The target is a DUF4406 domain-containing protein from Bacillota: MIDIKKTYYLAHPCTTGGKSIEENKELEKLAFEQLQENYPGVKVIRPLVLIPENKEHQEAMLKCFKLLNRCDAAIFAGHWMISKGCMMEFDFCVDNKIGVIEIGNLFSEVAV

The starting binder is an antibody Fv: VH: EVQLVQSGAEVKKPGSSVKVSCKASGGSSSIYSISWVRQAPGQGLEWMGVITFGYGFTNYAQKFQGRVTITADESTSTAYMELSSLRSEDTAVYYCARRNLGPGVPRHYYWGQGTLVTVSS VL: NFMLTQPHSVSESPGKTVTISCTRSSGKIGSSRVQWYQQRPGSAPTTVIYEDNKRPSGVPDRFSGSIDSSSNSASLTISGLKTEDEADYYCQSWDFSTANQVFGGGTKLTVL

Predicted structure:
């Protein structure tokens, strides 16, 4: 369930299998736009936009954790289960009780 | 079932380095973490750091920053912990512990058998 | 990082129930998930509780975990004590701000 007074982290693959960085950025943008359409005014932090794509994996992941630290929950979109970066974000969320939301569950008749 | 086998006991002189290996087998996950935890004689467990297989991310306890290096050889599913500038107080049993990442798997730690490192002159 | 404080030792008779506490020094115990490890003399640790209250396969249901926000502590409860439960027990959590693991000091359980 989305609360427009809360801050959400949009977790989306960057370079995951078979898709270019550009393709993933477009898919992430579409996911963001869908969130804004369905939940006007909701605050979404977008690491794929905020963190330079040329940053080393170690440094990039540490920045992602700092952004997650500022969020009430993370929304996972795209083929995130095959993304190693998204798996680390998922683990951080579980370990530190940051809510985990699959984007597909936000737009279905049955939200879980 | 996940199994972790560590390298054998070592005796080291002060000022030297030690490198302990941890070979993981079993388990179905392609991404997992290996943490290193030590236990001095009669003492508790002390976290040293972690590496994520598949991604290469490391994070170290501040106490060991600058002296510890954790690496991985993904082709052999083996993690390594190297501790430099050894002192007598580094005498401990060094454990590795593995946890599979992601949803749909049991996300608890499996522990290696431990490796005794003795630092004496 | 914060500290996790455990009693140095506890003892109880076979068949009885024991509770081992794990108190967090700063920040809230409920901010991150808590694990519990058992270490029998001369052996490596094994996980008996993870994610506050979950049991790995093969761990008897007489082991349970709980969180108490009012005392800022986690607890491991072992009912129906058996002599084989005699071991050292450690709690562990994460410091959200550093992504570091934090271990409690350990508790020696004696079954008399």
């Amino acid at each position: 369930m989305i609360d427009i007074k809360k801050t959400y982290y949009l977790a989306h693959p960057c370079t995951t299998g078979g898709k270019s960085i550009e393709e993933n950025k477009e898919l992430e943008k579409l996911a963001f736009e869908q969130l804004q359409e369905n939940y006007p005014g909701v605050k979404v932090i977008r690491p794929l936009v905020l963190i330079p794509e040329n940053k080393e994996h170690q440094e990039a992941m540490l920045k992602c954790f700092k952004l997650l630290n500022r969020c009430d929950a993370a929304i996972f979109a795209g083929h995130w289960m095959i993304s190693k970066g998204c798996m680390m974000e998922f683990d951080f969320c579980v370990d530190n009780k940051i809510g985990v939301i699959e984007i597909g569950n936000l737009f279905s008749e049955v939200a879980v | 079932e996940v199994q972790l086998v560590q390298s054998g006991a070592e005796v080291k002189k002060p000022g030297s380095s030690v490198k302990v290996s941890c070979k993981a087998s079993g388990g179905s996950s392609s991404i997992y973490s290996i943490s290193w935890v030590r236990q001095a004689p009669g003492q508790g467990l002390e976290w040293m750091g972690v590496i994520t297989f598949g991604y290469g991310f490391t994070n170290y306890a501040q106490k060991f920053q600058g002296r510890v290096t954790i690496t991985a050889d993904e082709s052999t599913s083996t993690a390594y912990m190297e501790l430099s500038s050894l002192r007598s107080e580094d005498t401990a049993v060094y454990y590795c512990a593995r946890r599979n990442l992601g949803p749909g798997v049991p996300r608890h730690y499996y522990w290696g058998q431990g490796t005794l490192v003795t630092v004496s002159s | 990082n914060f500290m996790l404080t455990q009693p140095h030792s506890v003892s109880e008779s076979p068949g009885k129930t024991v509770t081992i506490s794990c108190t967090r020094s700063s920040g809230k115990i409920g901010s991150s998930r808590v694990q519990w490890y058992q270490q029998r003399p001369g052996s490596a640790p094994t996980t008996v509780i993870y994610e506050d209250n979950k049991r790995p396969s093969g761990v008897p249901d007489r082991f349970s975990g709980s969180i108490d926000s009012s005392s800022n502590s986690a607890s491991l409860t072992i009912s129906g004590l058996k002599t084989e439960d005699e071991a050292d027990y450690y709690c562990q959590s994460w410091d959200f701000s550093t992504a570091n693991q934090v271990f409690g000091g350990g508790t020696k359980l004696t079954v008399l």

The site is mostly helical. Heavy-chain loops cover a hydrophobic surface that includes target M61, F65, M87 and M88. Beside it lie the target's acidic D91 and D95, followed by N96 and the loop residue K97, which face the light chain. Residues are numbered sequentially along each chain, not by an antibody scheme. All structures and binding effects here are predicted in silico, not measured.

Round 1 tests light-chain D52L, and the predicted interaction with the target suffers badly. In the parent sequence, this CDR-L2 aspartate forms a salt bridge with target K97. Leucine cannot pair with that charge, and the variant cannot be placed reliably on the target, which suggests that the bridge helps anchor the light chain.

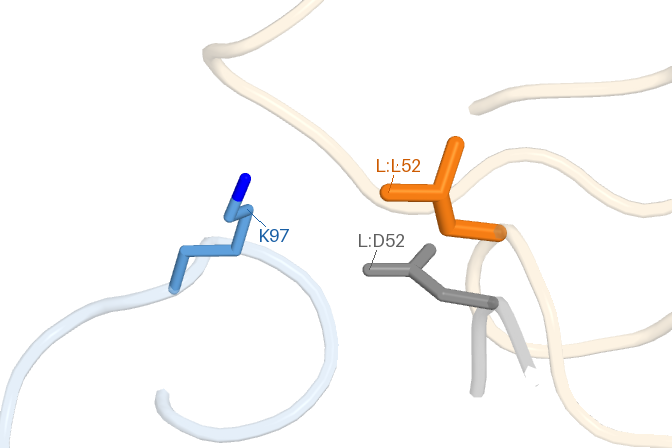
Light-chain D52L beside target K97, with the old side chain in gray, the new one in orange and target residues in blue. Only one of the repeated predictions is pictured each time, with dashes for its possible hydrogen bonds; the text goes by what most predictions agree on, which may be fewer bonds.

Round 2 makes light-chain S97D, and the variant's modelled engagement fades sharply. The CDR-L3 serine only grazes target N69, yet with aspartate no dependable binding orientation emerges. An added charge may be costly here, but so faint a contact does not explain the loss.

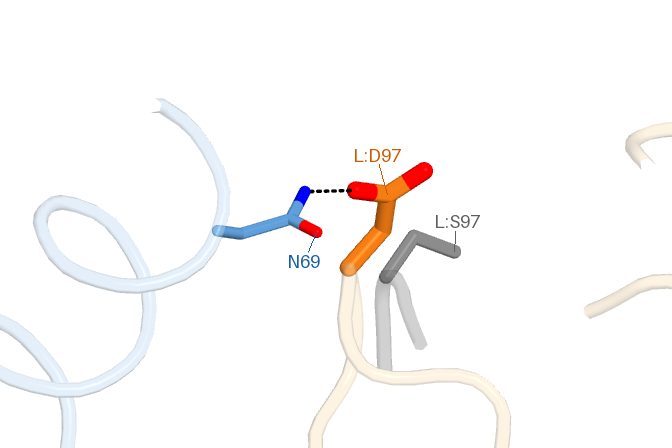
Light-chain S97D with target N69.

In round 3, heavy-chain T58I is not expected to alter binding appreciably. This CDR-H2 residue hydrogen-bonds to target Q58 through its backbone, and isoleucine does the same. Backbone contacts often survive a change of side chain. The starting design remains the parent sequence.

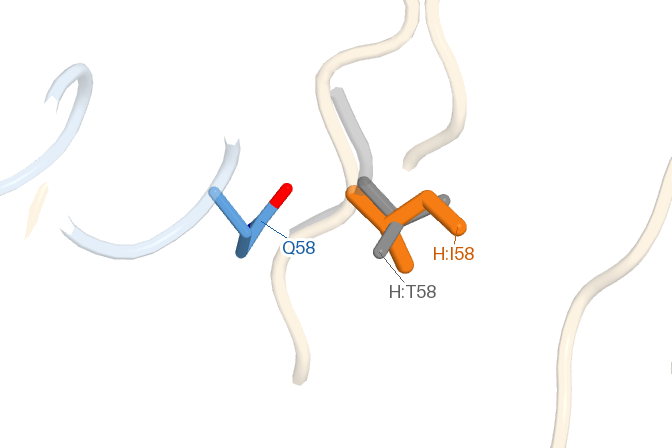
Heavy-chain T58I with target Q58.

Round 4 introduces light-chain W94F, and the computed interaction benefits. Either aromatic side chain rests against target D95 from CDR-L3, while nearby light-chain F96 loses its contact with target I98. The smaller ring may fit more comfortably, although no new contact accounts for the gain. W94F joins the parent sequence.

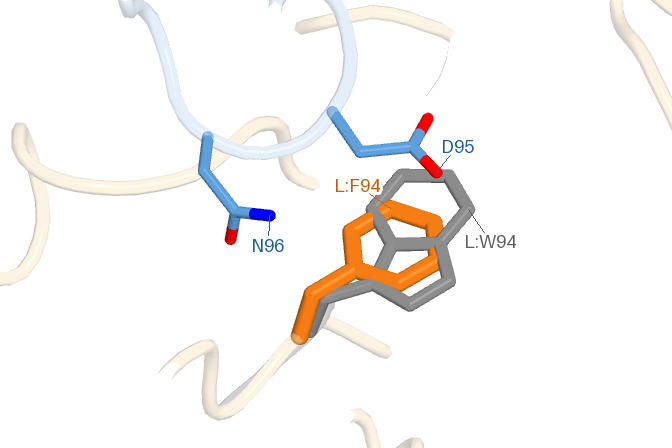
Light-chain W94F with target D95 and N96.

Round 5 tries light-chain F96V, and engagement is predicted to intensify. Valine meets the same target residues as the CDR-L3 phenylalanine it replaces: N69, F92 and N96. A compact hydrophobic group apparently suffices, though the contacts do not show why it does better. F96V is carried forward.

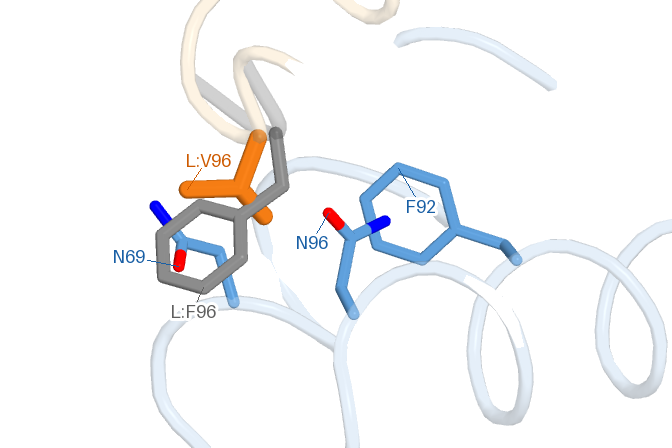
Light-chain F96V with target N69, F92 and N96.

In round 6, light-chain S32I reduces predicted binding. The CDR-L1 serine's hydrogen bond to target N96 gives way to a backbone hydrogen bond to K97. Light-chain R33 also gains contact with target V94 and escapes the like charge of K97. These changes sound helpful, so the cost may lie in fitting a bulky, branched residue here. Serine stays.

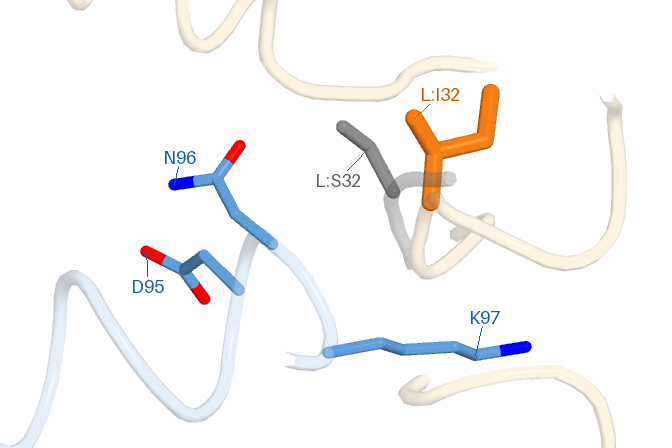
Light-chain S32I with target D95, N96 and K97.

Round 7 brings heavy-chain G102E, and the modelled interaction is essentially unaffected. Glycine and glutamate alike only skim target M87 and F90 from CDR-H3, so the new charge appears to find no partner. Heavy-chain R107 loses a hydrogen bond to the backbone of target D91 at no evident cost. The mutation is not kept.

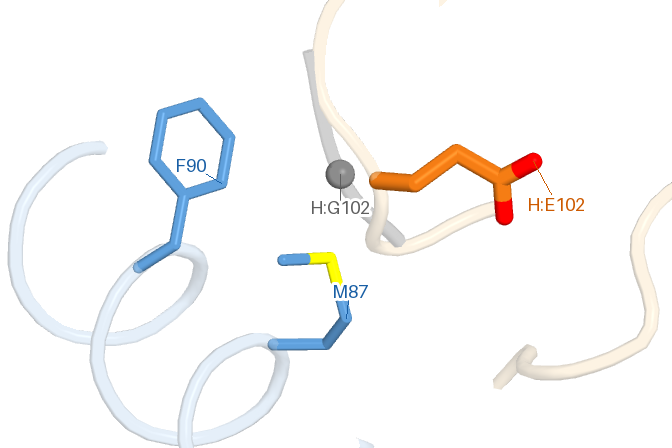
Heavy-chain G102E with target M87 and F90.

Round 8 tests heavy-chain R107L, and engagement is expected to fade. The CDR-H3 arginine forms salt bridges with target D91 and D95, hydrogen-bonds to the D91 backbone and lies against D91 and V94. Leucine retains only the V94 contact, so hydrophobic packing seems a poor substitute for charge pairing. Arginine stays.

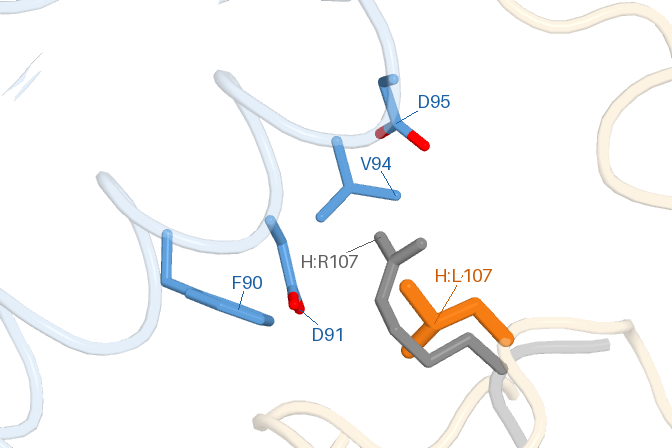
Heavy-chain R107L with target F90, D91, V94 and D95.

In round 9, heavy-chain T52V/P103L leaves computed binding about where it was. In CDR-H2, valine touches target M88 as the similarly shaped threonine does. In CDR-H3, leucine keeps proline's contacts with target W80 and F90 but trades M87 for M81, and heavy-chain I31 also loses M87. The mutations may each be neutral or may cancel, and neither is retained.

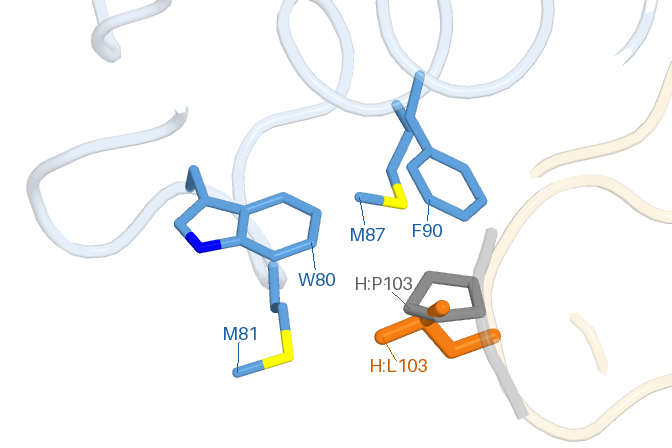
Heavy-chain P103L with target W80, M81, M87 and F90.

Round 10 makes heavy-chain R99Y, and the predicted interaction suffers severely. In the parent sequence, this CDR-H3 arginine pairs with target D91 and D95. Tyrosine touches and hydrogen-bonds to D95 but cannot form salt bridges, and heavy-chain R107 loses its bond to the D91 backbone. The acidic patch seems to call for positive charge here too, and the mutation is dropped.

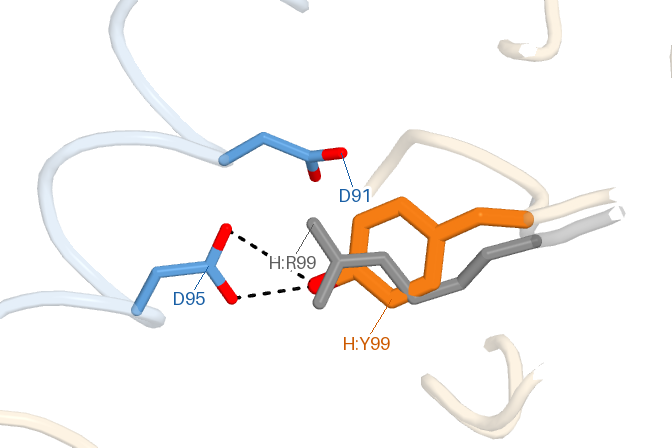
Heavy-chain R99Y with target D91 and D95.

Round 11 tries light-chain S32K, and modelled engagement falls steeply. The hydrogen bond to target N96 disappears, lysine finds no lasting partner, and the antibody shifts on the target. As with isoleucine, size may be the trouble, perhaps compounded by positive charge near target K97. The parent sequence stands.

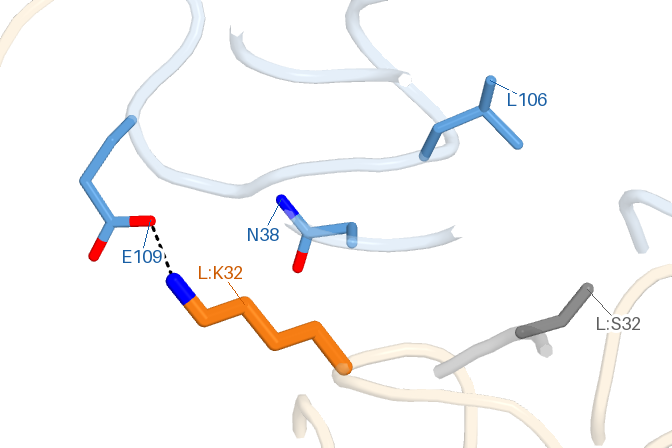
Light-chain S32K with target N38, L106 and E109, the parent overlaid on the variant's pose.

In round 12, heavy-chain G104F/light-chain A99L boosts predicted binding. The CDR-H3 glycine has no consistent contact, whereas phenylalanine reaches target M81. In CDR-L3, leucine keeps alanine's contact with target F65 and adds F92. Elsewhere, heavy-chain Y55 gains a hydrogen bond to the backbone of target H57, and heavy-chain L101 meets target M88. Fuller coverage of the hydrophobic surface plausibly explains the gain, but neither mutation can be credited alone. Both enter the parent sequence.

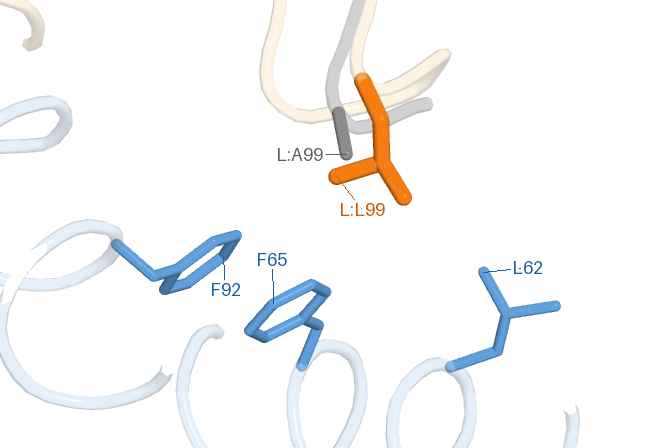
Light-chain A99L with target L62, F65 and F92.

Round 13 introduces light-chain S32A, and the computed interaction hardly changes. Alanine gives up the hydrogen bond to target N96 and merely brushes D95, N96 and K97. That bond therefore looks dispensable, which supports the idea that isoleucine and lysine are too large. With nothing gained, serine remains.

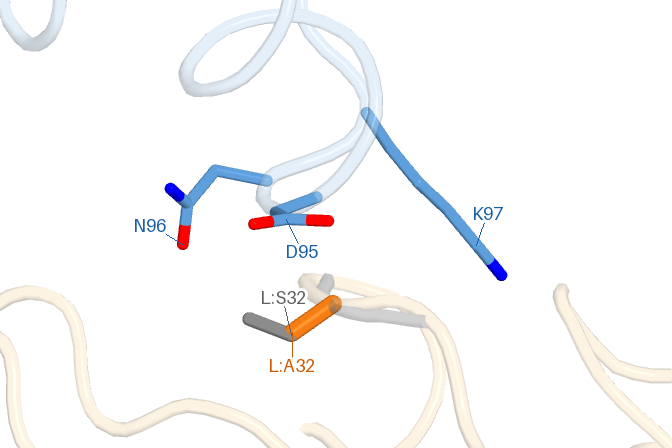
Light-chain S32A with target D95, N96 and K97.

Round 14 tests heavy-chain Y55S, and engagement is predicted to hold steady. The CDR-H2 tyrosine spreads across target H57, M61, K84, G85 and M88 and hydrogen-bonds to the H57 backbone. Serine keeps only the packing against H57. The contacts do not explain this tolerance, a reminder that a residue can touch a broad area without being essential. Tyrosine is retained.

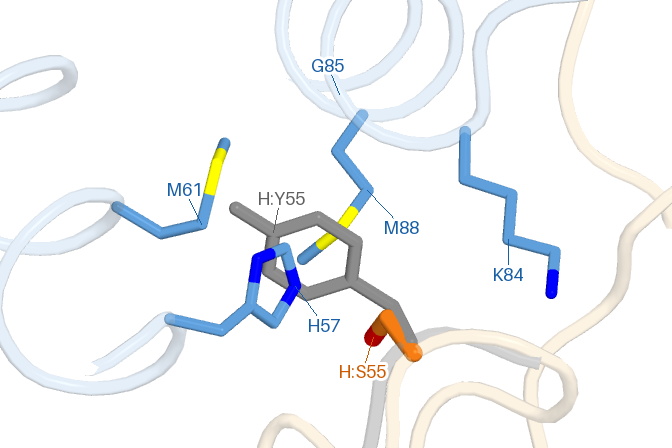
Heavy-chain Y55S with target H57, M61, K84, G85 and M88.

In round 15, heavy-chain G56K makes little difference to modelled binding. The CDR-H2 glycine is just within reach of target Q58, and lysine makes only glancing contact with H57 and Q58. The position probably lies at the rim, where a long side chain can face solvent. The parent sequence is unchanged.

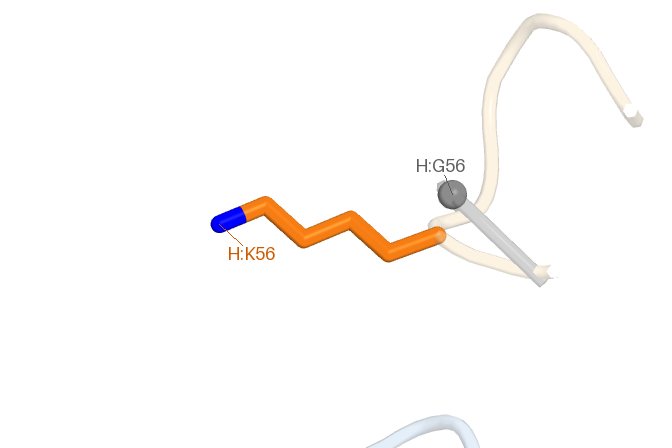
Heavy-chain G56K, with no target residue near enough to draw.

Round 16 makes light-chain L99Y, and the predicted interaction suffers greatly. Leucine nestles against target F65 and F92, whereas tyrosine touches and hydrogen-bonds to target Q36 in a displaced complex. Heavy-chain I31 loses target M87, heavy-chain Y55 its hydrogen bond to target H57, and heavy-chain R99 its salt bridge with target D91. A space that accepts alanine or leucine may be too tight for a large ring with a polar tip. Leucine stays.

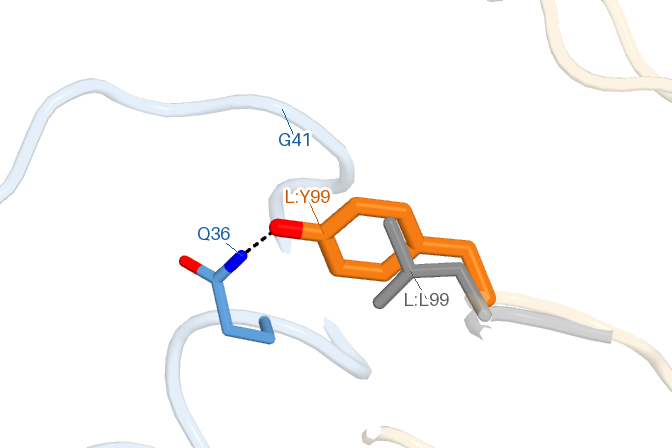
Light-chain L99Y with target Q36 and G41, the parent overlaid on the variant's pose.

The best design in the series combines heavy-chain G104F with light-chain W94F/F96V/A99L. Its interface is modelled with confidence, and it is predicted to bind far better than the start.

Its sequence is: VH: EVQLVQSGAEVKKPGSSVKVSCKASGGSSSIYSISWVRQAPGQGLEWMGVITFGYGFTNYAQKFQGRVTITADESTSTAYMELSSLRSEDTAVYYCARRNLGPFVPRHYYWGQGTLVTVSS VL: NFMLTQPHSVSESPGKTVTISCTRSSGKIGSSRVQWYQQRPGSAPTTVIYEDNKRPSGVPDRFSGSIDSSSNSASLTISGLKTEDEADYYCQSFDVSTLNQVFGGGTKLTVL

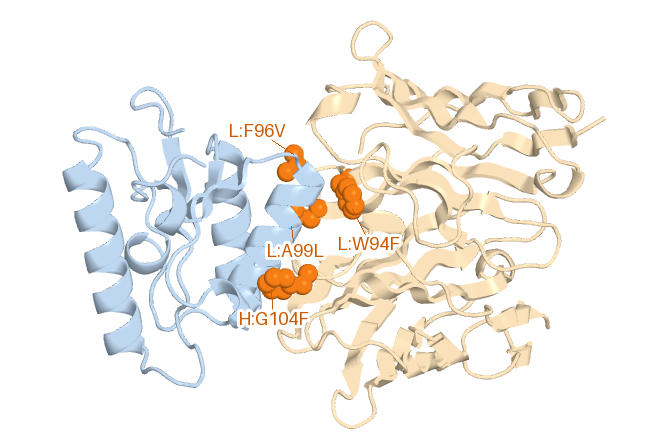
The whole final complex, with the target in pale blue, the binder in pale orange and side chains that differ from the start as orange spheres.

Against this target, the predictions favor complementary charges: arginines at heavy-chain 99 and 107 facing target D91 and D95, and aspartate at light-chain 52 facing target K97. Around these they favor hydrophobic side chains of suitable size, with phenylalanine over tryptophan at light-chain 94 and valine over phenylalanine at light-chain 96. Light-chain L99 against target F65 and F92 and heavy-chain F104 against target M81 are supported as a pair. Heavy-chain F57 and L101 also cover the hydrophobic surface but are untested, while heavy-chain 55, 56, 58 and 102 tolerate the mutations tried.

The predictions disfavor replacing the salt-bridging residues with neutral ones, placing aspartate at light-chain 97 or enlarging light-chain 99 to tyrosine. At light-chain 32 they favor keeping the side chain small, as in serine or alanine.